# Mutations at a nanobody interface with a manganese/iron transport ATP-binding protein

The nanobody covered a surface of loops and helices on a bacterial manganese/iron transport system ATP-binding protein, where nonpolar side chains lay among polar and charged ones. All structures and outcomes described here were computed, not measured.

Target sequence: MVGIIGPNGAGKTTLLTLVNGLGKLLQGRVEVLGYSLQKGCPAFLRRRIGYVPQIQNIDPRMPVSVREVVMMGRYGRLGLLRRPGPADRRVVDSMLQLVGMSHLASRPIGHLSGGEQQRVAIARALAQEPEILLLDEPTAALDRRARVEIMTLVSEIHRSRHLTTLMVTHELKTAAAVCDRLILMKEGRIWAQGTPAEVLREEVLDLLFGGENMMENAIALQ

Starting nanobody: QVQLVESGGGLVQSGDSLRLSCTASGRKFRYLEMGWYRQAPGKRRELVADIEVFGYTYYADSVKGRFTISRDNTKDTVYLQMNSLKPEDTAVYYCNADSVVDFKEYWGKGTQVTVSS

Computed backbone of the complex, before any changes:
């Protein structure tokens, strides 16, 4: 599991959305699962890439049920003229169980807590049956308990389903606990990458923040 | 290693404002994710607000819109501006620091905030 970290405006979401083709590639190259994205991301490839967007406030009056939201993850596999069948309903029910939301399947999505809404968003992405899971700030709007619960869930899903998982987050302690590698970004550039222990060091972070005393830090780093 | 000293607590009336301060010493402040917790008598300690290394903030629902956390890296100090105080806000307020480089957590001794009706 790879964590993309850095200050706000560092280009983290832009980098993440290049992988699934939602972002526009202006320069350079991106390859996903062996395919070049120079000419965009084809539909067959997008079906293999699940995306969990940053949490947004949902209108409490939205009439769409939890089950219906998760079913949306199946439509890319169904094609234009097909309806969900028993197999699709089984996948949806299995994903709801996986994220611990089966008991609220009939509830309107707008009635859920932020943490519950996030579990549903994860289930929707998983209903697609992806090989790659992209998460954009999956805990940003959540209380501390819900953050831990969501990240524990994501880590378990990553391992049990053998996913390649990329996560954008600003939460350094969480990223260090769940990620095998970190990519530290600043001002649209990769500043450092490696294991959490290699990236989350005073020497690396001092360069990122400009140091508390630039002259003294520069001398100390010789 | 890190020492946290809170100040700014006291007795106030409902609707008043207070500003809590917590000064950190003993380690570079900018690597500390800072937070405020509170514990009312007979209740569990709960997170009130935190501010992360990159400046992102979190607030408990019970204080959102009324409390503001901020930090001043030049003074090694985190602040909690508490507006529109209610009797329910009465508690001991604790400063918390969590280092992103050594993964150690530190606590202050707490400061009492009492809000009379």
């Amino acid at each position: 599991m790879v964590g993309i970290i850095g200050p706000n405006g560092a280009g983290k979401t832009t980098l993440l959305t290049l992988v699934n083709g939602l972002g526009k590639l202006l320069q350079g190259r991106v390859e996903v699962l062996g395919y070049s994205l120079q000419k965009g991301c084809p539909a067959f490839l997008r079906r293999r890439i699940g995306y969990v967007p940053q949490i947004q406030n949902i209108d409490p009056r939205m009439p769409v049920s939890v089950r219906e939201v998760v079913m949306m993850g199946r439509y890319g596999r169904l094609g234009l003229l097909r309806r969900p069948g028993p197999a699709d309903r089984r996948v949806v029910d299995s994903m709801l169980q996986l994220v611990g939301m089966s008991h609220l399947a009939s509830r309107p999505i707008g009635h859920l807590s932020g943490g519950e809404q996030q579990r549903v968003a994860i289930a929707r992405a998983l209903a697609q049956e992806p090989e790659i899971l992209l998460l954009d700030e999956p805990t940003a709007a959540l209380d501390r308990r819900a953050r831990v619960e969501i990240m524990t869930l994501v880590s378990e899903i990553h391992r049990s389903r053998h996913l390649t998982t990329l996560m954008v987050t600003h939460e350094l302690k969480t990223a260090a606990a769940v990620c095998d590698r970190l990519i530290l970004m600043k001002e649209g550039r990769i500043w450092a990458q490696g294991t959490p222990a290699e990236v989350l060091r005073e020497e690396v972070l001092d360069l990122l923040f400009g140091g508390e005393n630039m002259m003294e830090n520069a001398i100390a780093l010789q | 290693q890190v020492q946290l000293v809170e100040s700014g607590g006291g007795l106030v009336q409902s609707g008043d404002s207070l500003r809590l301060s917590c000064t950190a010493s003993g380690r570079k402040f900018r690597y500390l994710e800072m937070g405020w917790y509170r514990q009312a008598p007979g209740k569990r300690r709960e997170l009130v607000a935190d501010i992360e290394v990159f400046g992102y903030t979190y607030y408990a629902d019970s204080v959102k819109g009324r409390f503001t956390i901020s930090r001043d890296n030049t003074k090694d100090t985190v602040y909690l501006q508490m507006n529109s105080l209610k009797p329910e806000d009465t508690a001991v307020y604790y400063c918390n620091a969590d280092s992103v480089v050594d993964f150690k957590e530190y606590w202050g001794k707490g400061t009492q905030v009492t809000v009379s009706s």

Numbering is sequential along each chain rather than by an antibody scheme. Each design was made from the current lead, initially the starting nanobody, and compared with it. All mutations were in the binder.

## Design 1: E33→P and E52→K

E33 in CDR1 grazed target L172. E52 in CDR2 formed a salt bridge with target R147 and a hydrogen bond with H170, close to the like-charged E171. According to the structural model, E33→P with E52→K greatly decreased binding, and both were dropped. No reliable pose emerged. Proline may have distorted the backbone, or lysine may have repelled target R147.

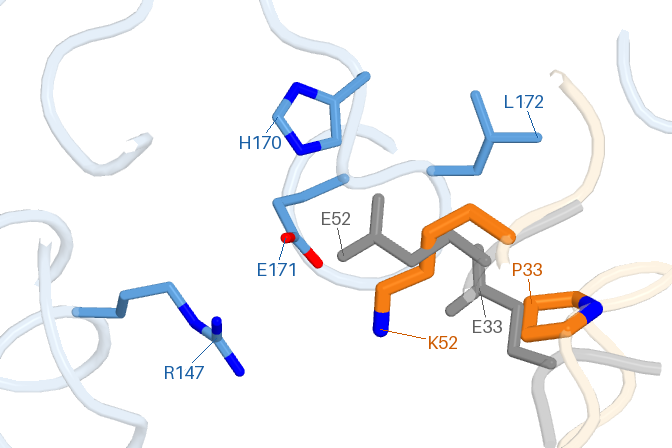
E33→P and E52→K, with old side chains gray, new ones orange, and target R147, H170, E171 and L172 blue. Throughout, dashed lines are the polar contacts of just the one model drawn; the text follows the consensus of the predictions, so the two can differ.

## Design 2: Y56→S and Y58→L

In CDR2, Y56 lay against target N8 and H170 and hydrogen-bonded to K12 and the N8 backbone, while Y58 rested on target D143. For Y56→S with Y58→L, the predicted verdict was unfavorable, and the lead stood. S56 kept only target H170, and L58 met target R147. Loss of aromatic surface at either position could have been responsible.

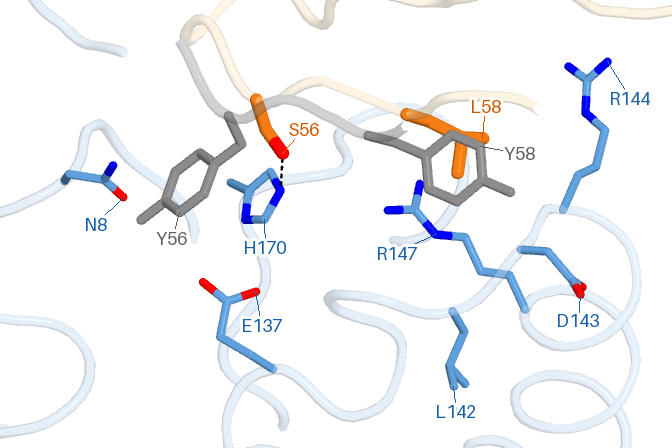
Y56→S and Y58→L near target N8, D143, R147 and H170.

## Design 3: E105→K

E105 in CDR3 had no persistent target contact. E105→K neither helped nor hurt computed binding and was not kept. K105 sat near the like-charged target K173, and binder Y58 gained contact with target R144. The position seemed peripheral.

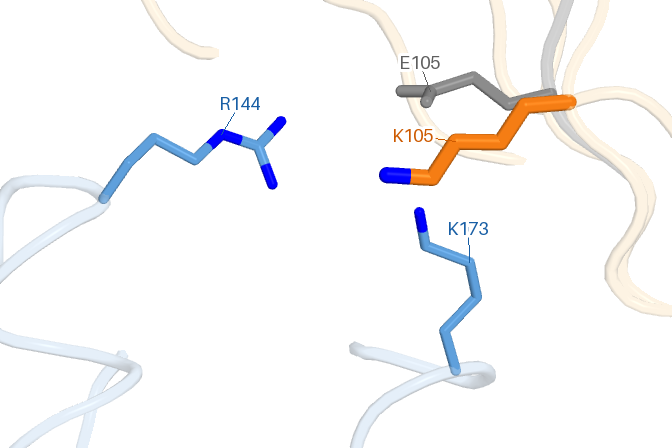
E105→K with target R144 and K173.

## Design 4: F54→P

F54 in CDR2 nestled among target G6, P7, L172, L208 and F209. According to the prediction, F54→P made the binder far worse at holding the target, and it was discarded. The complex could not be modelled reliably. Proline probably left this hydrophobic pocket unfilled and may also have bent the loop.

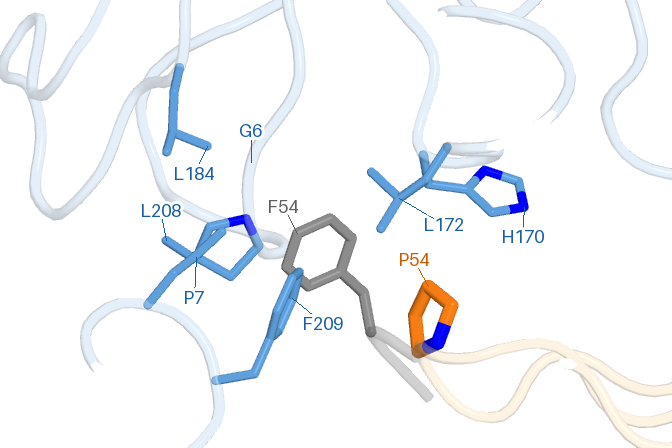
F54→P with target G6, P7, L172, L208 and F209.

## Design 5: F54→W and Y56→E

F54 occupied that pocket, and Y56 engaged target N8, K12 and H170. F54→W with Y56→E was expected to weaken binding severely, so the lead was unchanged. No dependable placement was found. Tryptophan may have been too bulky, or glutamate a poor substitute for a ring.

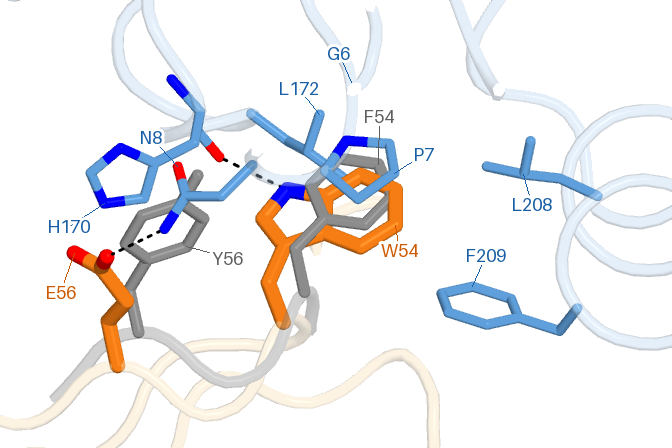
F54→W and Y56→E with target P7, N8, H170, L172 and F209.

## Design 6: V100→D

V100 in CDR3 leaned on target L172. The V100→D variant was predicted to bind much more weakly than the current lead and was rejected. Its pose was uncertain, but a charge beside leucine would plausibly be costly to desolvate.

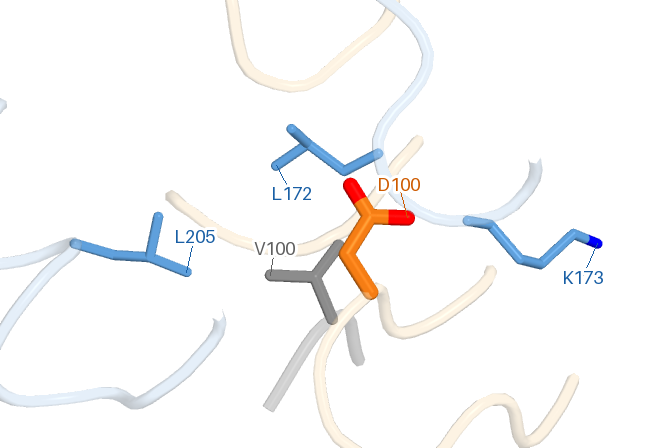
V100→D with target L172, K173 and L205.

## Design 7: D98→E

D98 in CDR3 lay against target K173 and formed a salt bridge with it. According to the structural model, D98→E increased binding, and this design became the lead. E98 kept both interactions, while binder Y31, V53 and Y58 lost contact with target F209, L172 and D143, respectively. The contacts did not explain the gain, although the longer side chain may have reached the lysine more comfortably.

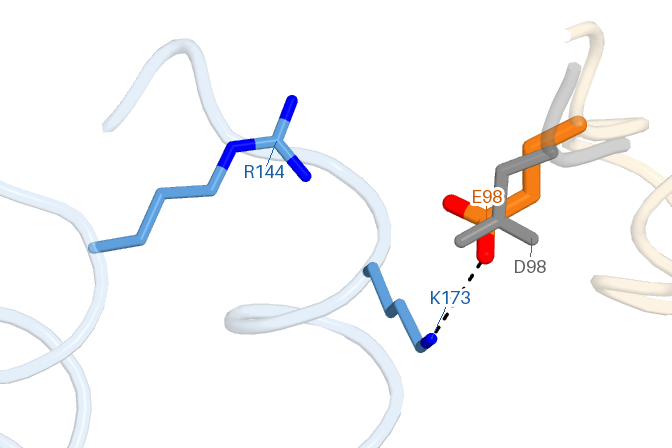
D98→E with target R144 and K173.

## Design 8: D50→K

D50 in CDR2 formed a salt bridge with target R144. The computed verdict on D50→K was neutral, and aspartate was retained. K50 found no lasting partner, while binder Y31 regained target F209. The bridge apparently contributed little, as is common for ion pairs exposed to water.

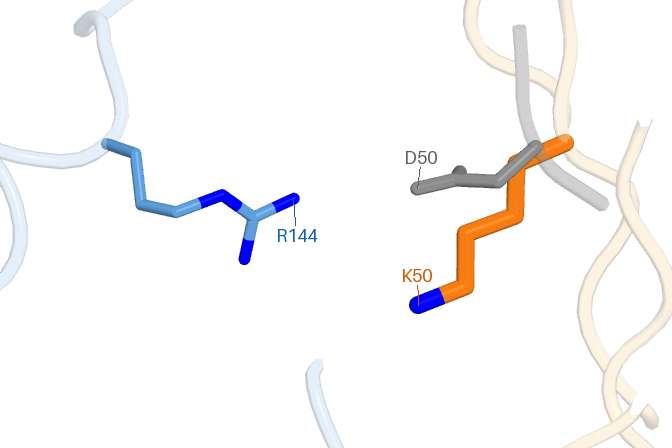
D50→K with target R144.

## Design 9: Y56→F

Y56 rested on target N8 and H170, with hydrogen bonds to N8 and K12. Y56→F, which removed the hydroxyl, neither helped nor hurt predicted binding and was not adopted. F56 lost the hydrogen bonds but kept the packing, and binder Y58 regained target D143. The ring thus seemed more important than the hydroxyl.

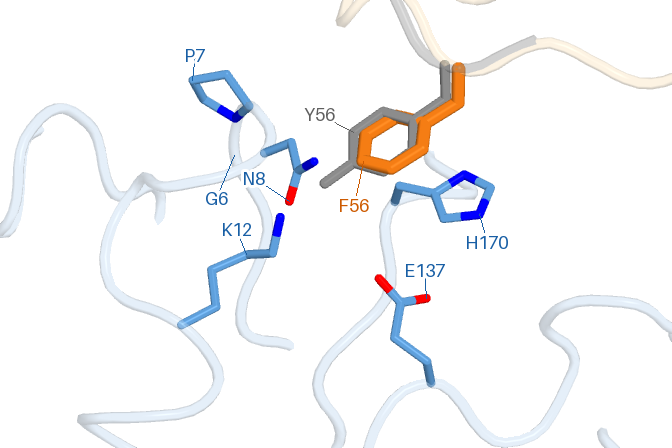
Y56→F with target N8, K12 and H170.

## Design 10: V53→T

V53 in CDR2 touched target F209. According to the prediction, V53→T made the binder worse at holding the target, so valine stayed. T53 lost that contact and only brushed target L172, although binder Y58 regained target D143. Because threonine resembles valine in size, its polarity was the likely liability.

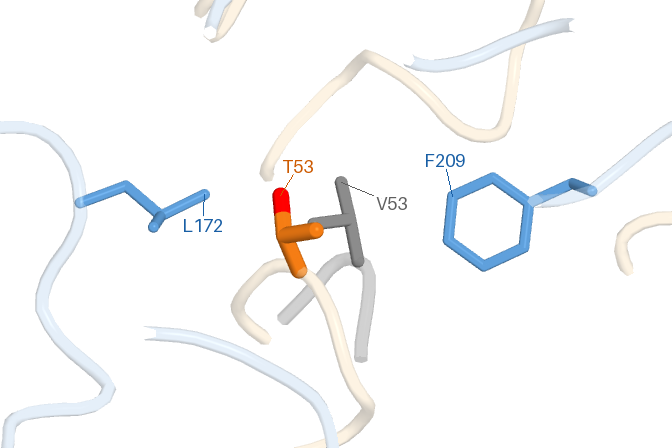
V53→T with target L172 and F209.

## Design 11: Y56→L

Y56 spanned target N8, K12 and H170. Y56→L was expected to weaken binding and was set aside. L56 reached only target H170, to which binder E52 lost its hydrogen bond. Binder Y31 and V101 gained contacts with target F209 and E202, respectively, but these apparently could not make up for the flat ring.

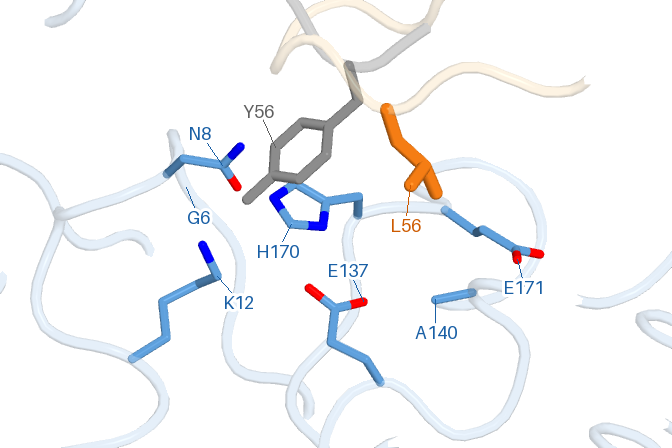
Y56→L with target N8, K12, H170 and E171.

## Design 12: F103→S

F103 in CDR3 covered target L172, K173, A176 and L200. The F103→S variant was modelled as a far weaker binder than the current lead and was discarded. S103 made no stable contact. Among other shifts, binder E52 traded its hydrogen bond to target H170 for a salt bridge with R147. Serine was probably too small and polar to cover this patch.

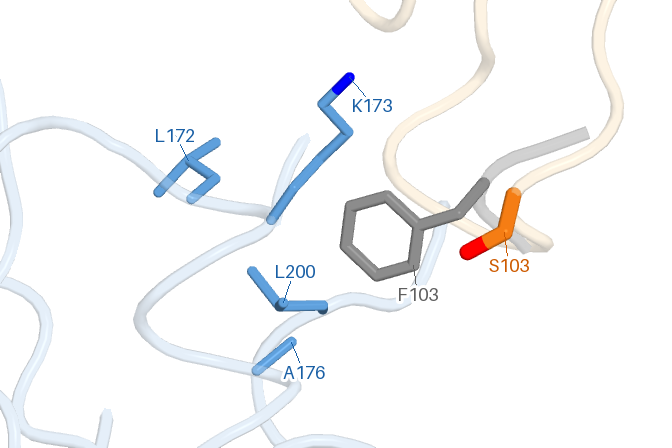
F103→S with target L172, K173, A176 and L200.

## Design 13: V53→I and F103→W

V53 touched target F209, and F103 lay over target L172, K173, A176 and L200. According to the structural model, V53→I with F103→W increased binding, and both joined E98 in the lead. I53 reached target L172 as well as F209, while W103 kept target L172, K173 and A176 but not L200. Larger hydrophobic side chains may have fitted more snugly, but neither mutation was tested alone.

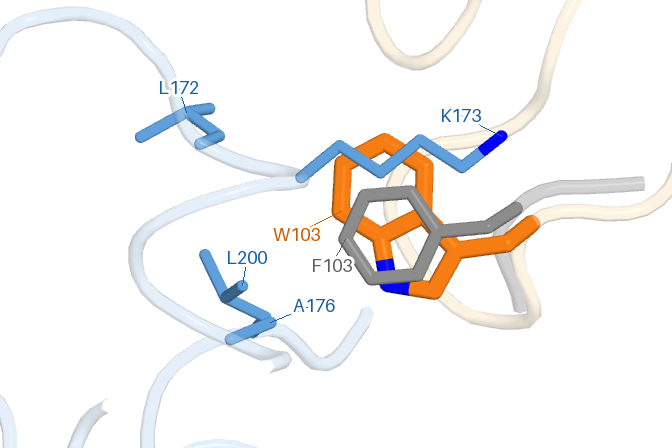
F103→W with target L172, K173, A176 and L200.

## Design 14: V101→W and W103→I

In CDR3, V101 skimmed target L200, R201, E202 and L205, while W103 sat on target L172, K173 and A176. For V101→W with W103→I, the predicted verdict was strongly unfavorable, and neither was kept. W101 pressed against the residues valine had skimmed, and binder Y37 and S99 gained hydrogen bonds to target R144 and K173, respectively. I103, however, scarcely reached target K173. Losing the ring probably outweighed the gains, consistent with F103→S, though W101 may also have hurt.

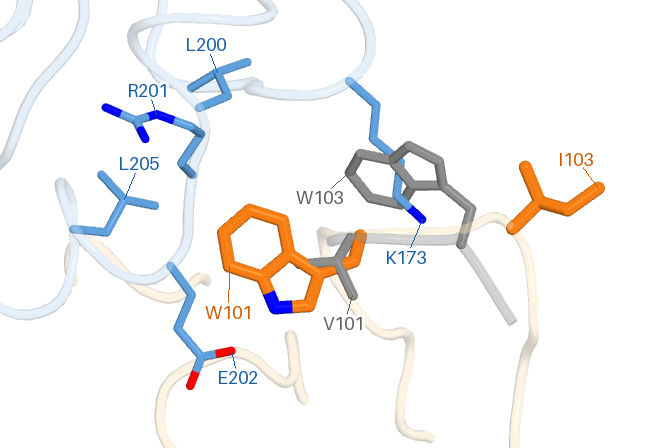
V101→W and W103→I with target K173, L200, R201, E202 and L205, the old binder superimposed on the new pose.

## Design 15: F54→Y

F54 was surrounded by target G6, P7, L172, L184, L208 and F209. F54→Y hurt computed binding, and phenylalanine remained. Y54 kept these partners except L184, and binder Y31 lost a hydrogen bond to the target E202 backbone while gaining packing against D206. The nonpolar pocket probably accommodated the hydroxyl poorly.

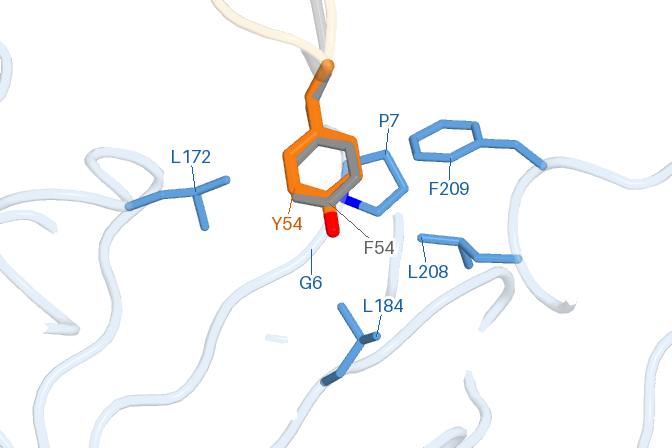
F54→Y with target P7, L172, L184, L208 and F209.

## Design 16: Y56→L

In the lead carrying I53 and W103, Y56 still engaged target N8, K12 and H170. According to the prediction, Y56→L again loosened the binder's hold and was rejected. L56 retained only target H170. Binder E52 touched that histidine without hydrogen-bonding to it, and binder Y58 left target R144. The preference for a ring seemed to persist in this background.

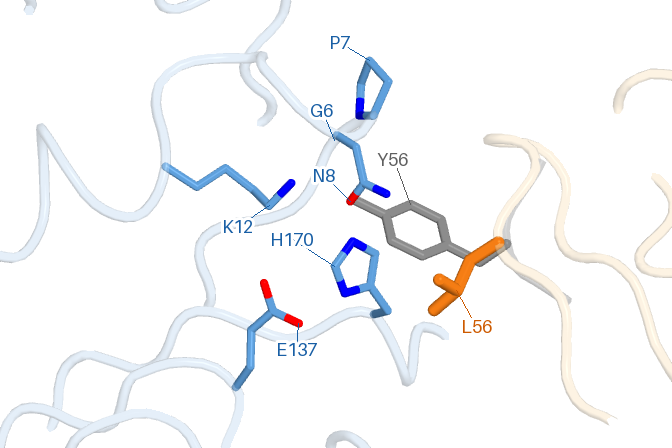
Y56→L with target P7, N8, K12 and H170.

## Design 17: E52→N

E52 hydrogen-bonded to target H170. E52→N was expected to improve binding and entered the lead. N52 bonded to the backbone of target H170, binder Y56 gained target P7, and binder V100 lost target L172. The shorter, neutral amide may have suited the backbone while avoiding repulsion from target E171, which had been close in the starting complex.

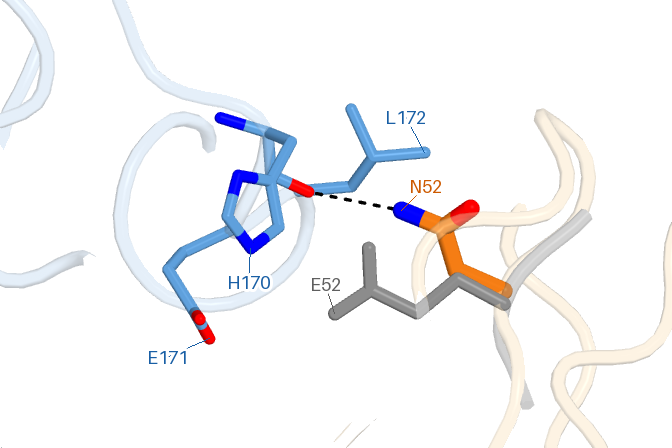
E52→N with target H170, E171 and L172.

## Design 18: Y56→N

Y56 lay along target P7, N8 and H170, hydrogen-bonding to N8 and K12. The Y56→N variant was predicted to be a weaker binder than the current lead and was not kept. N56 hydrogen-bonded to target N8 and touched H170 but lost P7 and K12. Binder L47 and Y58 parted from target R144, while binder I53 gained target L205. A hydrogen bond apparently could not replace aromatic packing.

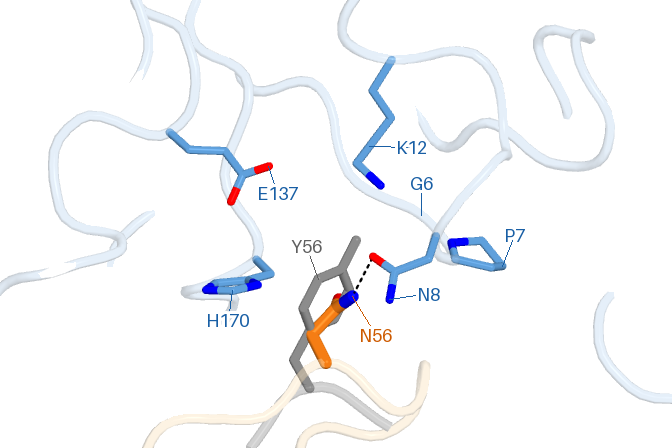
Y56→N with target P7, N8, K12 and H170.

## E52→N, V53→I, D98→E and F103→W combined

Design 17 was the best overall, with a confidently modelled interface and far better predicted binding than the starting nanobody.

Final nanobody: QVQLVESGGGLVQSGDSLRLSCTASGRKFRYLEMGWYRQAPGKRRELVADINIFGYTYYADSVKGRFTISRDNTKDTVYLQMNSLKPEDTAVYYCNAESVVDWKEYWGKGTQVTVSS

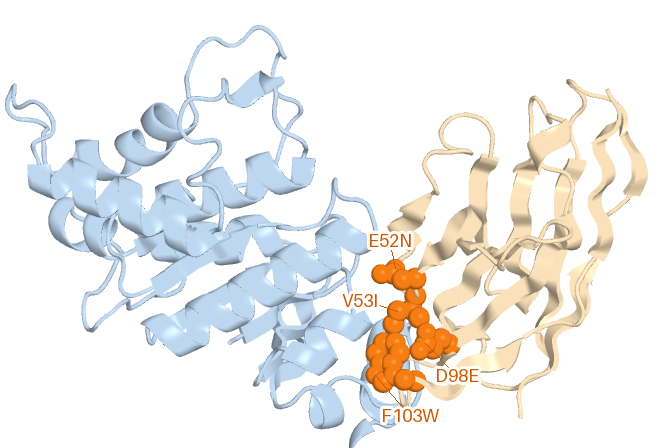
The whole final complex, with the target pale blue, the binder pale orange, and the side chains from E52→N, V53→I, D98→E and F103→W as orange spheres.

## What the predictions favored

The predictions favored an interface carried by aromatic residues at binder positions 54, 56 and 103. Position 54 did best with phenylalanine, in the pocket lined by target P7, L172, L184, L208 and F209. Position 56 needed a ring, tyrosine or phenylalanine, against target N8 and H170. Position 103 suited phenylalanine or tryptophan over target L172 and K173.

Around these, the predictions favored asparagine at 52 facing the target H170 backbone, glutamate at 98 paired with target K173, and a nonpolar side chain at 53, where isoleucine was tested only alongside W103. Charge reversal at binder positions 50 and 105 made little difference.

The predictions argued against proline or a hydroxyl at 54, added polarity at 53, a negative charge at 100, and nonaromatic residues at 56 or 103. Binder P33, K52, W54, L58 and W101 appeared only in unfavorable pairs, so their individual effects remained unresolved.